# Shaping a nanobody against a Rotaria ubiquitin-like domain-containing protein

The target, possibly a single domain of this protein: MTTQEVLVTVKGHARLIEIDTNTVTMDSICRQIKIAVGLDDDTPTLIEIYNAKWKNFVAFTKIKQLYQERMIHFQLDEVTNLPDLNLLVRKI

The starting nanobody: QVQLQESGGGLVQAGGSLRLSCAASGSVTRLDSMGWYRQAPGKQREFVAISFLVATSSAGSVKGRFTISRDNAKNTVYLQMNSLEPEDTAVYYCNVRKDDTKYWGQGTQVTVSA

Predicted complex (target, then binder):
């Protein structure tokens, strides 16, 4: 009843997964995505969502991004050295 | 606070099956993820399987052979282990997340003989 199919690309290989949308928080959605692609829920992962207006993947940082597209497509990379985005902005 | 009770380990011949259980008790409302990890002698603890909401996964080394399931009414997670190999010999640990805290069981020994 409360599941939705989304597309997830990992290392260039796309797959369909189901996510539970009954409780919709950033934490819940991101952990479900990580688990569905074979990671445990603590693996640091860069998760991006496709934005059709910009024709590009953008960081998945707000739950409202889940509702901005008709077709939901995530992209994941493992993060071994997570960049500090605030540090990048301040230093430039 | 969450207490975990593992059961179902033991000695089994290669090709055999075991079913592990882990029952959570204590402050068990709103448990998040539940899963299994294992540690063989001389090796680091490794991920085996995890369940969160509708999402489940397992490590590549056990994919197709091990199946995780859970009974939320009993706050219990299961690991069905089929086609067991000697390389599956390890102590298996139950893991549960509640809020941002992970809780671990004491482990149950699984030994697979040739």
């Amino acid at each position: 009843m409360t599941t939705q199919e989304v597309l997830v690309t990992v290392k260039g290989h796309a797959r369909l997964i189901e996510i539970d949308t009954n409780t919709v928080t950033m934490d819940s959605i991101c952990r479900q995505i990580k688990i569905a692609v074979g990671l445990d829920d603590d693996t640091p992962t860069l998760i991006e969502i496709y934005n059709a207006k910009w024709k590009n993947f953008v960081a998945f940082t707000k739950i409202k991004q889940l509702y901005q597209e008709r077709m939901i497509h995530f992209q994941l990379d493992e993060v071994t050295n997570l960049p500090d985005l605030n540090l990048l902005v301040r230093k430039i | 606070q969450v207490q975990l009770q593992e059961s179902g380990g033991g000695l089994v011949q290669a090709g055999g099956s075991l079913r592990l259980s882990c029952a959570a008790s204590g402050s068990v409302t709103r448990l998040d993820s539940m899963g299994w990890y294992r540690q063989a002698p001389g090796k680091q603890r490794e991920f085996v399987a995890i369940s969160f909401l509708v999402a489940t996964s397992s490590a590549g080394s056990v994919k197709g052979r091990f199946t995780i399931s859970r009974d939320n009414a009993k706050n219990t997670v299961y690991l069905q282990m089929n086609s067991l190999e000697p390389e599956d010999t390890a102590v298996y640990y139950c893991n549960v997340r509640k809020d941002d805290t992970k809780y671990w069981g004491q482990g149950t020994q699984v030994t697979v003989s040739a």

The site centres on a target helix carrying S28, R31, Q32 and I35, followed by a loop with the acidic run D40, D41 and D42. The binder's CDR2 covers the helix and reaches a strand at target I19 and D20, while CDR1, CDR3 and framework residues meet the loop.

Numbering is sequential along each chain, and residues belong to the binder unless marked as the target's. All structures and changes in binding here are computed, not measured. Each candidate is compared with its parent, the best design so far.

## S57→D

Q: Does S57→D weaken or strengthen the binder's grip?

A: It is predicted to weaken it. In CDR2, S57 hydrogen-bonds to the backbone of target I35 and rests against target I35 and G38. The candidate cannot be placed reliably, but aspartate plausibly brings unwelcome negative charge toward the acidic loop.

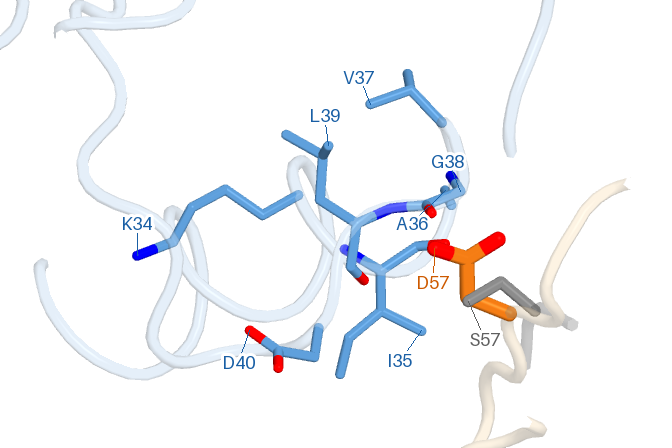
S57→D overlaid on the parent's pose, with the old side chain gray, the new one orange and target residues, including I35, G38 and D40, blue. Each close-up shows one of several predicted models, with close polar atoms joined by dashes; some don't hold up in repeat predictions, and the text doesn't count them.

## I50→V and R97→E

Q: With I50→V and R97→E, does the binder hold on as well as before?

A: No, it is expected to hold less well. I50 in CDR2 contacts target I35, D40 and D41, while R97 in CDR3 forms salt bridges with target D41 and D42. No dependable pose emerges. Charge reversal is the natural suspect, though the smaller valine may contribute.

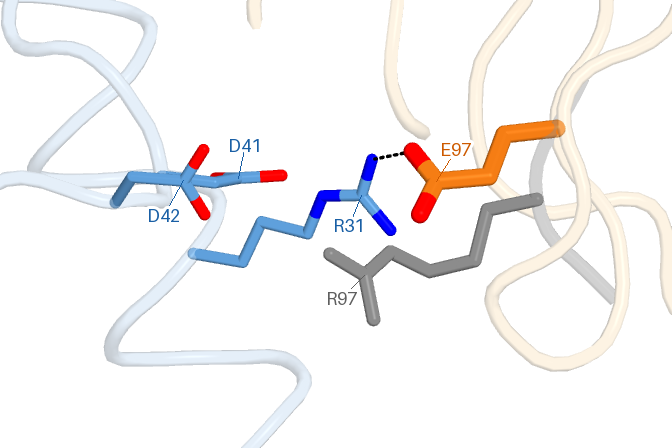
R97→E beside target R31, D41 and D42.

## L53→G

Q: Would the binder bind better or worse after L53→G?

A: Worse, by prediction. L53 in CDR2 lies against target D20 and Q32. The new arrangement is uncertain, but glycine has no side chain to fill that space and may also loosen the loop.

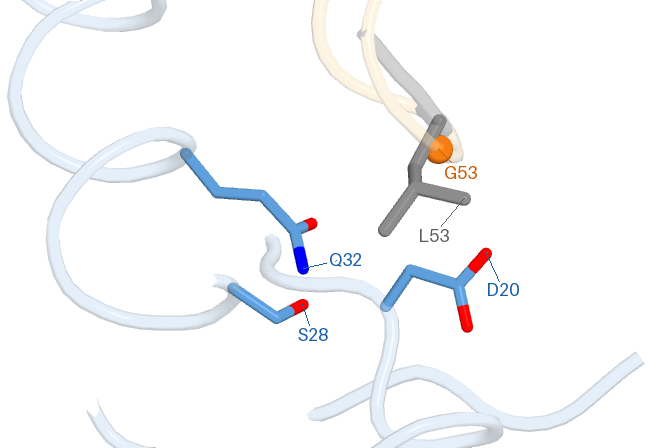
L53→G near target D20, S28 and Q32.

## F52→Y

Q: Does F52→Y make the binder less effective?

A: No, it is modelled as about equally effective. Both rings at this CDR2 position cover target S28, R31, Q32 and I35. The added hydroxyl seems to offer little, and the parent keeps F52.

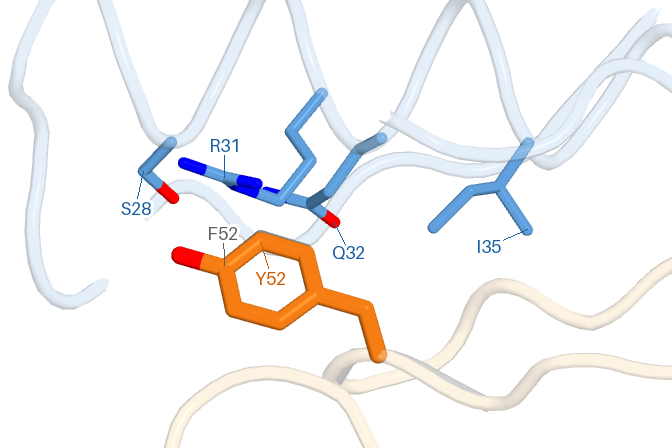
F52→Y against target S28, R31, Q32 and I35.

## F52→Q

Q: Does the F52→Q candidate bind less or more avidly than the parent?

A: Less avidly, the prediction says, and its placement is unclear. Flexible, polar glutamine probably cannot replace the broad, flat face that phenylalanine or tyrosine lays on the target helix.

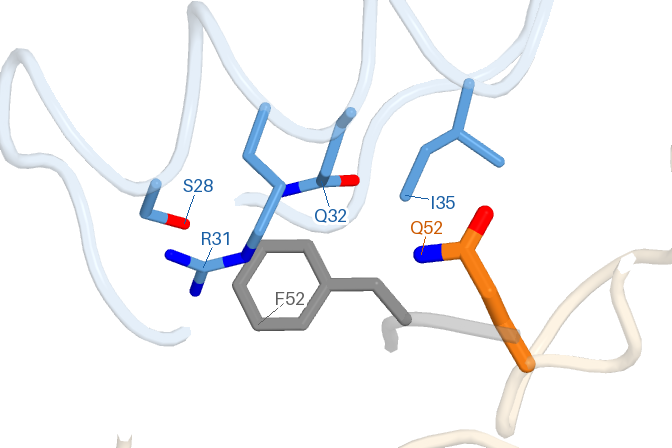
F52→Q with target S28, R31, Q32 and I35.

## F52→W and R97→L

Q: Do F52→W and R97→L loosen or tighten the grip?

A: They loosen the predicted grip, leaving no trustworthy pose. Tryptophan may be too large for F52's place on the helix, and leucine cannot make R97's salt bridges to target D41 and D42. Either could be responsible.

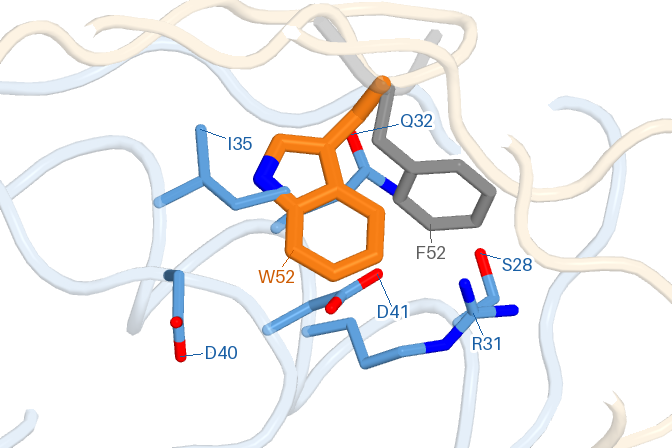
F52→W overlaid on the parent's pose, near target R31, Q32 and I35.

## I50→N and R97→K

Q: Does the candidate with I50→N and R97→K still hold the target as well?

A: Yes, and in the computation even better. N50 only grazes target I35, D40 and D41, where isoleucine sat snugly. K97 bridges to target D40 and D41 and touches target D42, without arginine's close approach to the positive target R31. F47 and S57 lose some packing.

Relief of that repulsion may help, as may a polar residue beside the acids, but the two effects cannot be separated. This candidate becomes the parent.

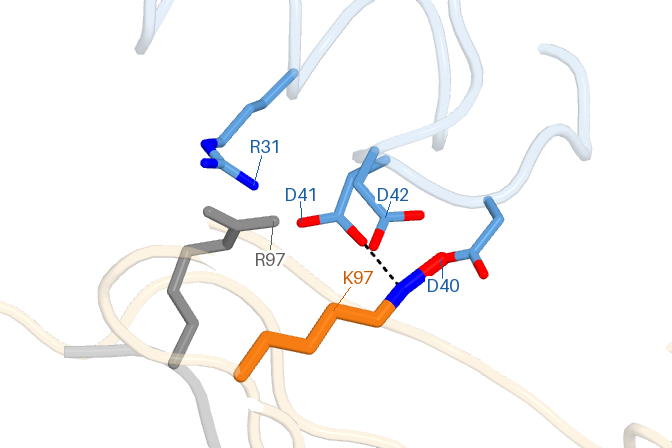
R97→K among target R31, D40, D41 and D42.

## S33→K and F52→L

Q: Would the binder fare better or worse with S33→K and F52→L?

A: Far worse in predicted binding. S33 in CDR1 hydrogen-bonds to target D41, and F52 covers the helix. With no reliable structure, we can only infer that lysine is too long, that the aromatic ring is missed, or both.

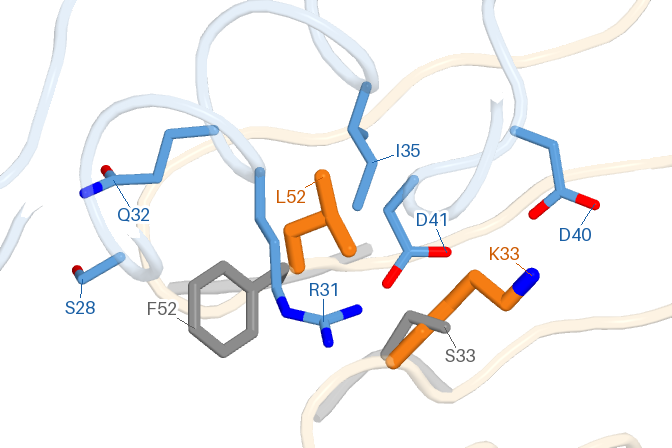
S33→K and F52→L overlaid on the parent's pose, near target R31, I35 and D41.

## S51→L and L53→T

Q: Do S51→L and L53→T render the binder less effective?

A: Yes, far less effective, as modelled. S51 in CDR2 just brushes target I35, whereas L53 leans on target D20 and Q32. The new contacts are unresolved. Bulk at 51 might distort the loop, and threonine might fall short of L53's partners.

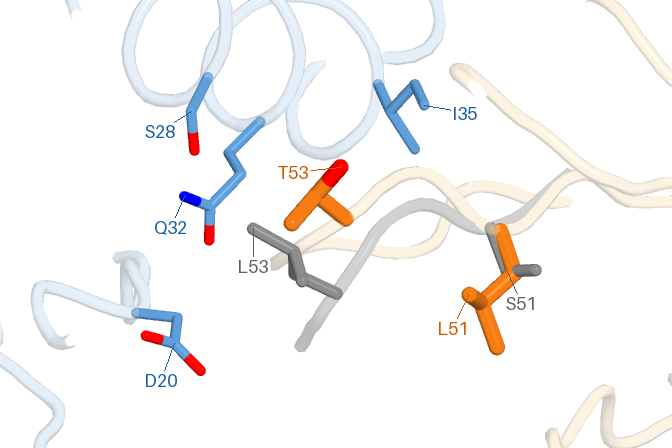
S51→L and L53→T overlaid on the parent's pose, near target D20, Q32 and I35.

## S33→R and S57→L

Q: With S33→R and S57→L, is the target bound less or more avidly?

A: Far less avidly, by prediction, and in no settled orientation. In the parent, S33 hydrogen-bonds to target D41 and S57 to the backbone of target I35. Larger side chains could crowd either spot, even though arginine's charge suits the acidic loop.

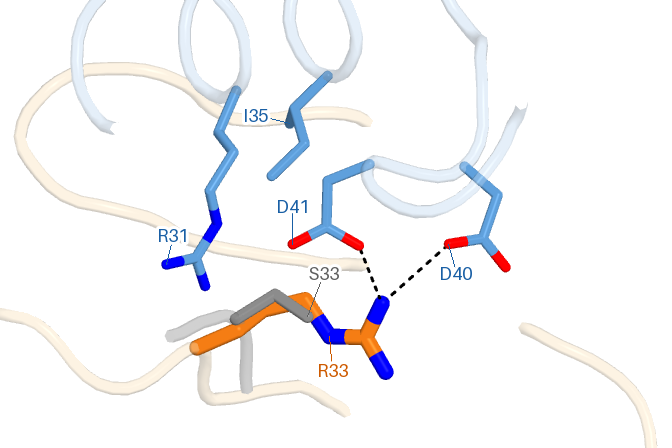
S33→R near target R31, I35, D40 and D41.

## S57→G

Q: Is the grip weaker or stronger after S57→G?

A: It is predicted to be stronger. Glycine gives up the backbone hydrogen bond and only skims target I35. Meanwhile, framework Y37 settles against target D40, and F47 against target L39 and D40. Binder D32 loses both a salt bridge to target R31 and a like-charge approach to target D27.

Removing the side chain may let the framework sit closer, which could outweigh the lost bonds. G57 is carried forward.

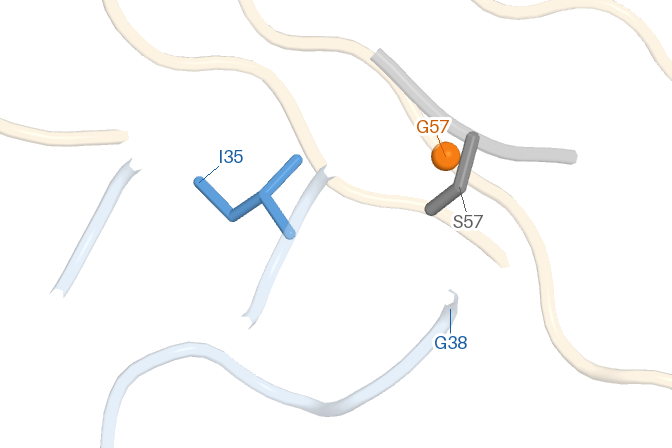
S57→G beside target I35 and G38.

## T29→S

Q: Does the T29→S candidate hold on as well as its parent?

A: Yes, about as well in the model. Neither residue at this CDR1 position makes lasting contact with the target, which probably explains the indifference. T29 stays.

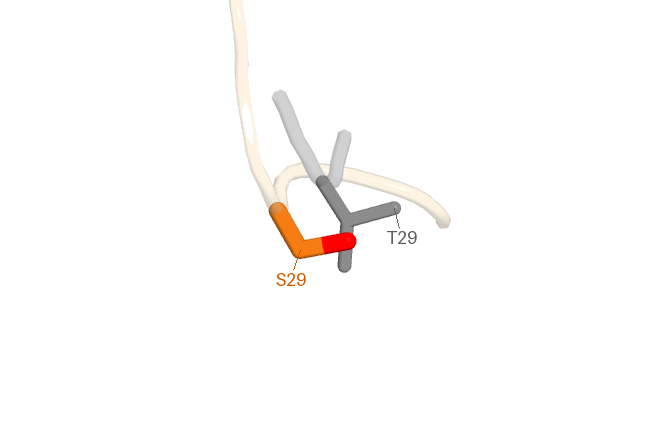
T29→S, with no target residue close enough to draw.

## N50→W

Q: Would the binder bind better or worse after N50→W?

A: Far worse, as computed. In the current parent, N50 rests on target I35 and hydrogen-bonds to target D41, and tryptophan preserves both contacts. However, K97 loses its salt bridges to target D40 and D41 and now lies near target R31.

The large ring seems to disturb the charge pairing next door, and new bonds from D32 and S33 to target R31 evidently do not compensate.

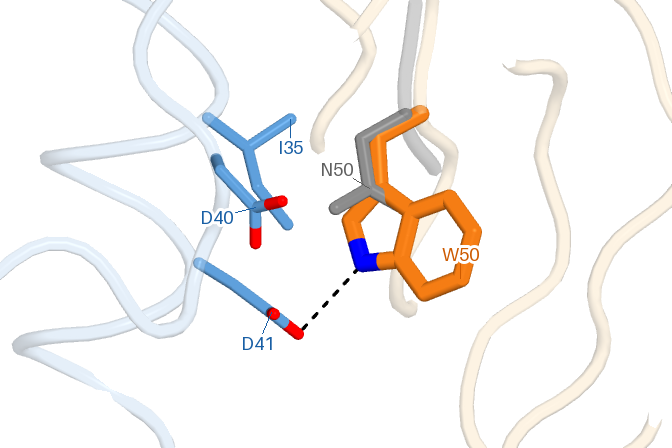
N50→W against target I35, D40 and D41.

## G57→E

Q: Does G57→E leave the binder less effective?

A: Yes, it is expected to be far less effective. Glycine's light touch on target I35 gives way to an uncertain pose. As with aspartate earlier, bulk and negative charge near the acidic loop are likely liabilities.

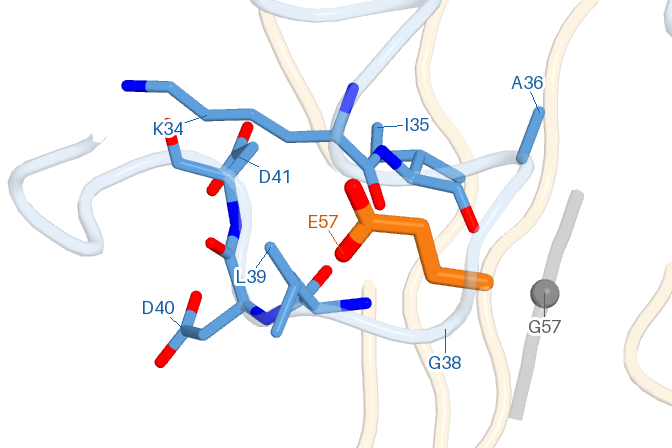
G57→E overlaid on the parent's pose, near target I35, G38 and D40.

## S33→H and S51→Y

Q: Does the candidate with S33→H and S51→Y bind less or more avidly?

A: Far less avidly, in the prediction. H33 keeps the hydrogen bond to target D41 and adds contact with target R31, while Y51, like serine, scarcely reaches target I35. K97, however, loses its bridge to target D40 and its packing against target D41. That may be the cost, though neither replacement can be singled out.

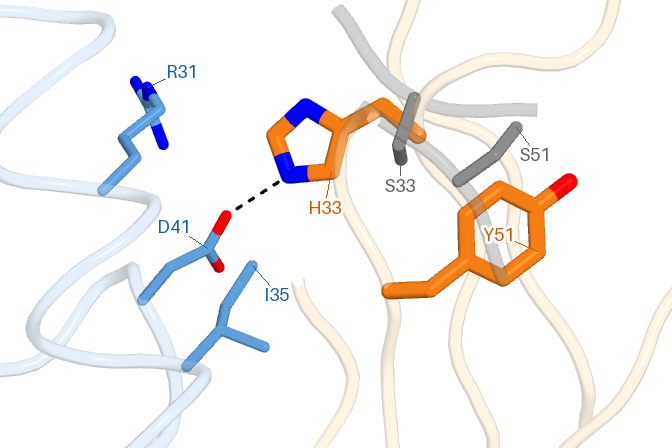
S33→H and S51→Y with target R31, I35 and D41.

## S33→T

Q: Does S33→T weaken or strengthen the hold on the target?

A: It strengthens the modelled hold. Threonine retains the hydrogen bond to target D41, nestles against that residue and adds a hydrogen bond to target R31. K97 also gains a salt bridge to target D42. The extra methyl group may fill a small gap and orient the hydroxyl. T33 joins the parent.

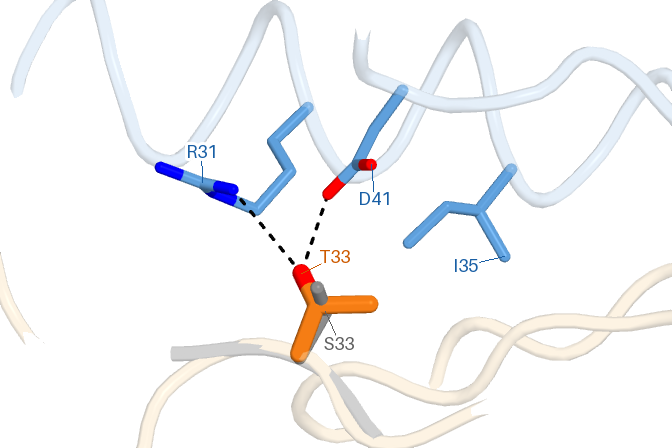
S33→T near target R31, I35 and D41.

## S51→A

Q: After S51→A, does the binder hold on as well as before?

A: Yes, predicted binding is much the same. Both residues make only glancing contact with target I35, so the hydroxyl appears dispensable. The parent retains S51.

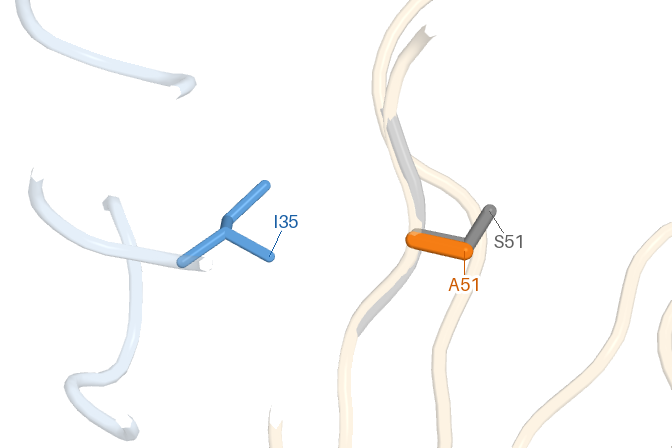
S51→A beside target I35.

## T56→Y and K102→R

Q: Would the binder bind better or worse after T56→Y and K102→R?

A: Far worse, the computation suggests. T56 in CDR2 sits at the fringe of target I35 and A36, and K102 in CDR3 pairs with target D42. The candidate has no convincing placement. Tyrosine may crowd the helix, or arginine may fit the salt bridge poorly despite keeping the charge.

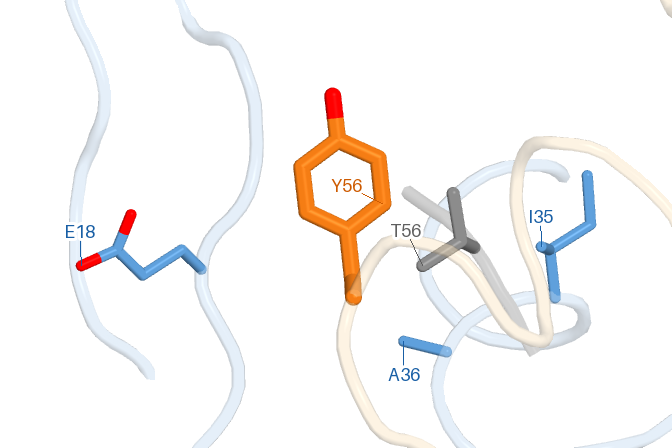
T56→Y overlaid on the parent's pose, near target E18, I35 and A36.

## F52→Y and V54→P

Q: Do F52→Y and V54→P make the binder less effective?

A: Yes, less effective by prediction. Y52 keeps the helix contacts and adds a hydrogen bond to target S28, and P54, like valine, meets target I19 and D20. R30 gains a salt bridge to target D20 and K97 gains packing against target D42, but L53 loses its contacts with target D20 and Q32.

Since F52→Y alone is neutral in an earlier parent, suspicion falls on proline reshaping CDR2. Neither replacement is kept.

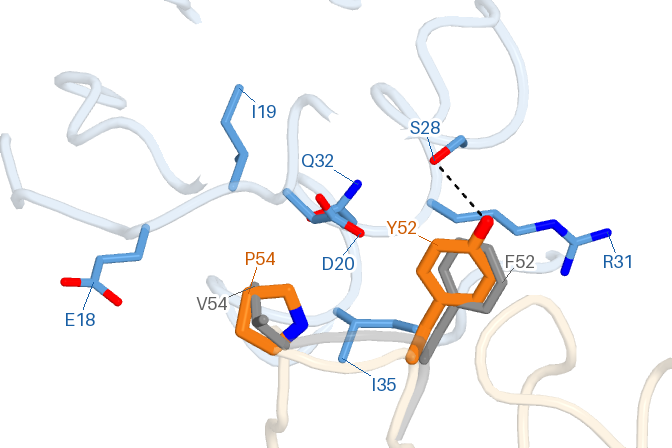
F52→Y and V54→P near target I19, D20, S28 and Q32.

## What this target wants

The best design carries S33→T, I50→N, S57→G and R97→K, and is predicted to bind far better than the start, with a confidently modelled interface.

Its sequence: QVQLQESGGGLVQAGGSLRLSCAASGSVTRLDTMGWYRQAPGKQREFVANSFLVATGSAGSVKGRFTISRDNAKNTVYLQMNSLEPEDTAVYYCNVKKDDTKYWGQGTQVTVSA

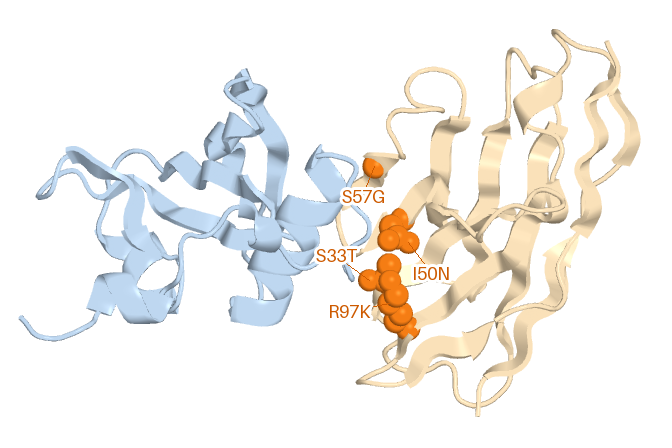
The final complex, with the target pale blue, the binder pale orange and the side chains that differ from the start as orange spheres.

At the target's acidic D40, D41 and D42, the predictions favor lysines at binder positions 97 and 102, supported by compact hydrogen-bonding residues, threonine at 33 and asparagine at 50. Framework Y37 and F47 lie against the same loop, apparently helped by glycine at 57.

Along the target helix and neighbouring strand, they favor phenylalanine or tyrosine at 52, with the nonpolar L53, V54 and A55 completing the surface. Positions 29 and 51 tolerate the small changes tried.

The predictions disfavor acids at 57, tryptophan at 50, glutamine at 52 and glycine at 53. Paired replacements also caution, less conclusively, against bulk at 33, 51 or 56, proline at 54 and loss of the positive charge at 97. A replacement can keep its own contacts yet cost its neighbours theirs, so check what it does to K97 and L53.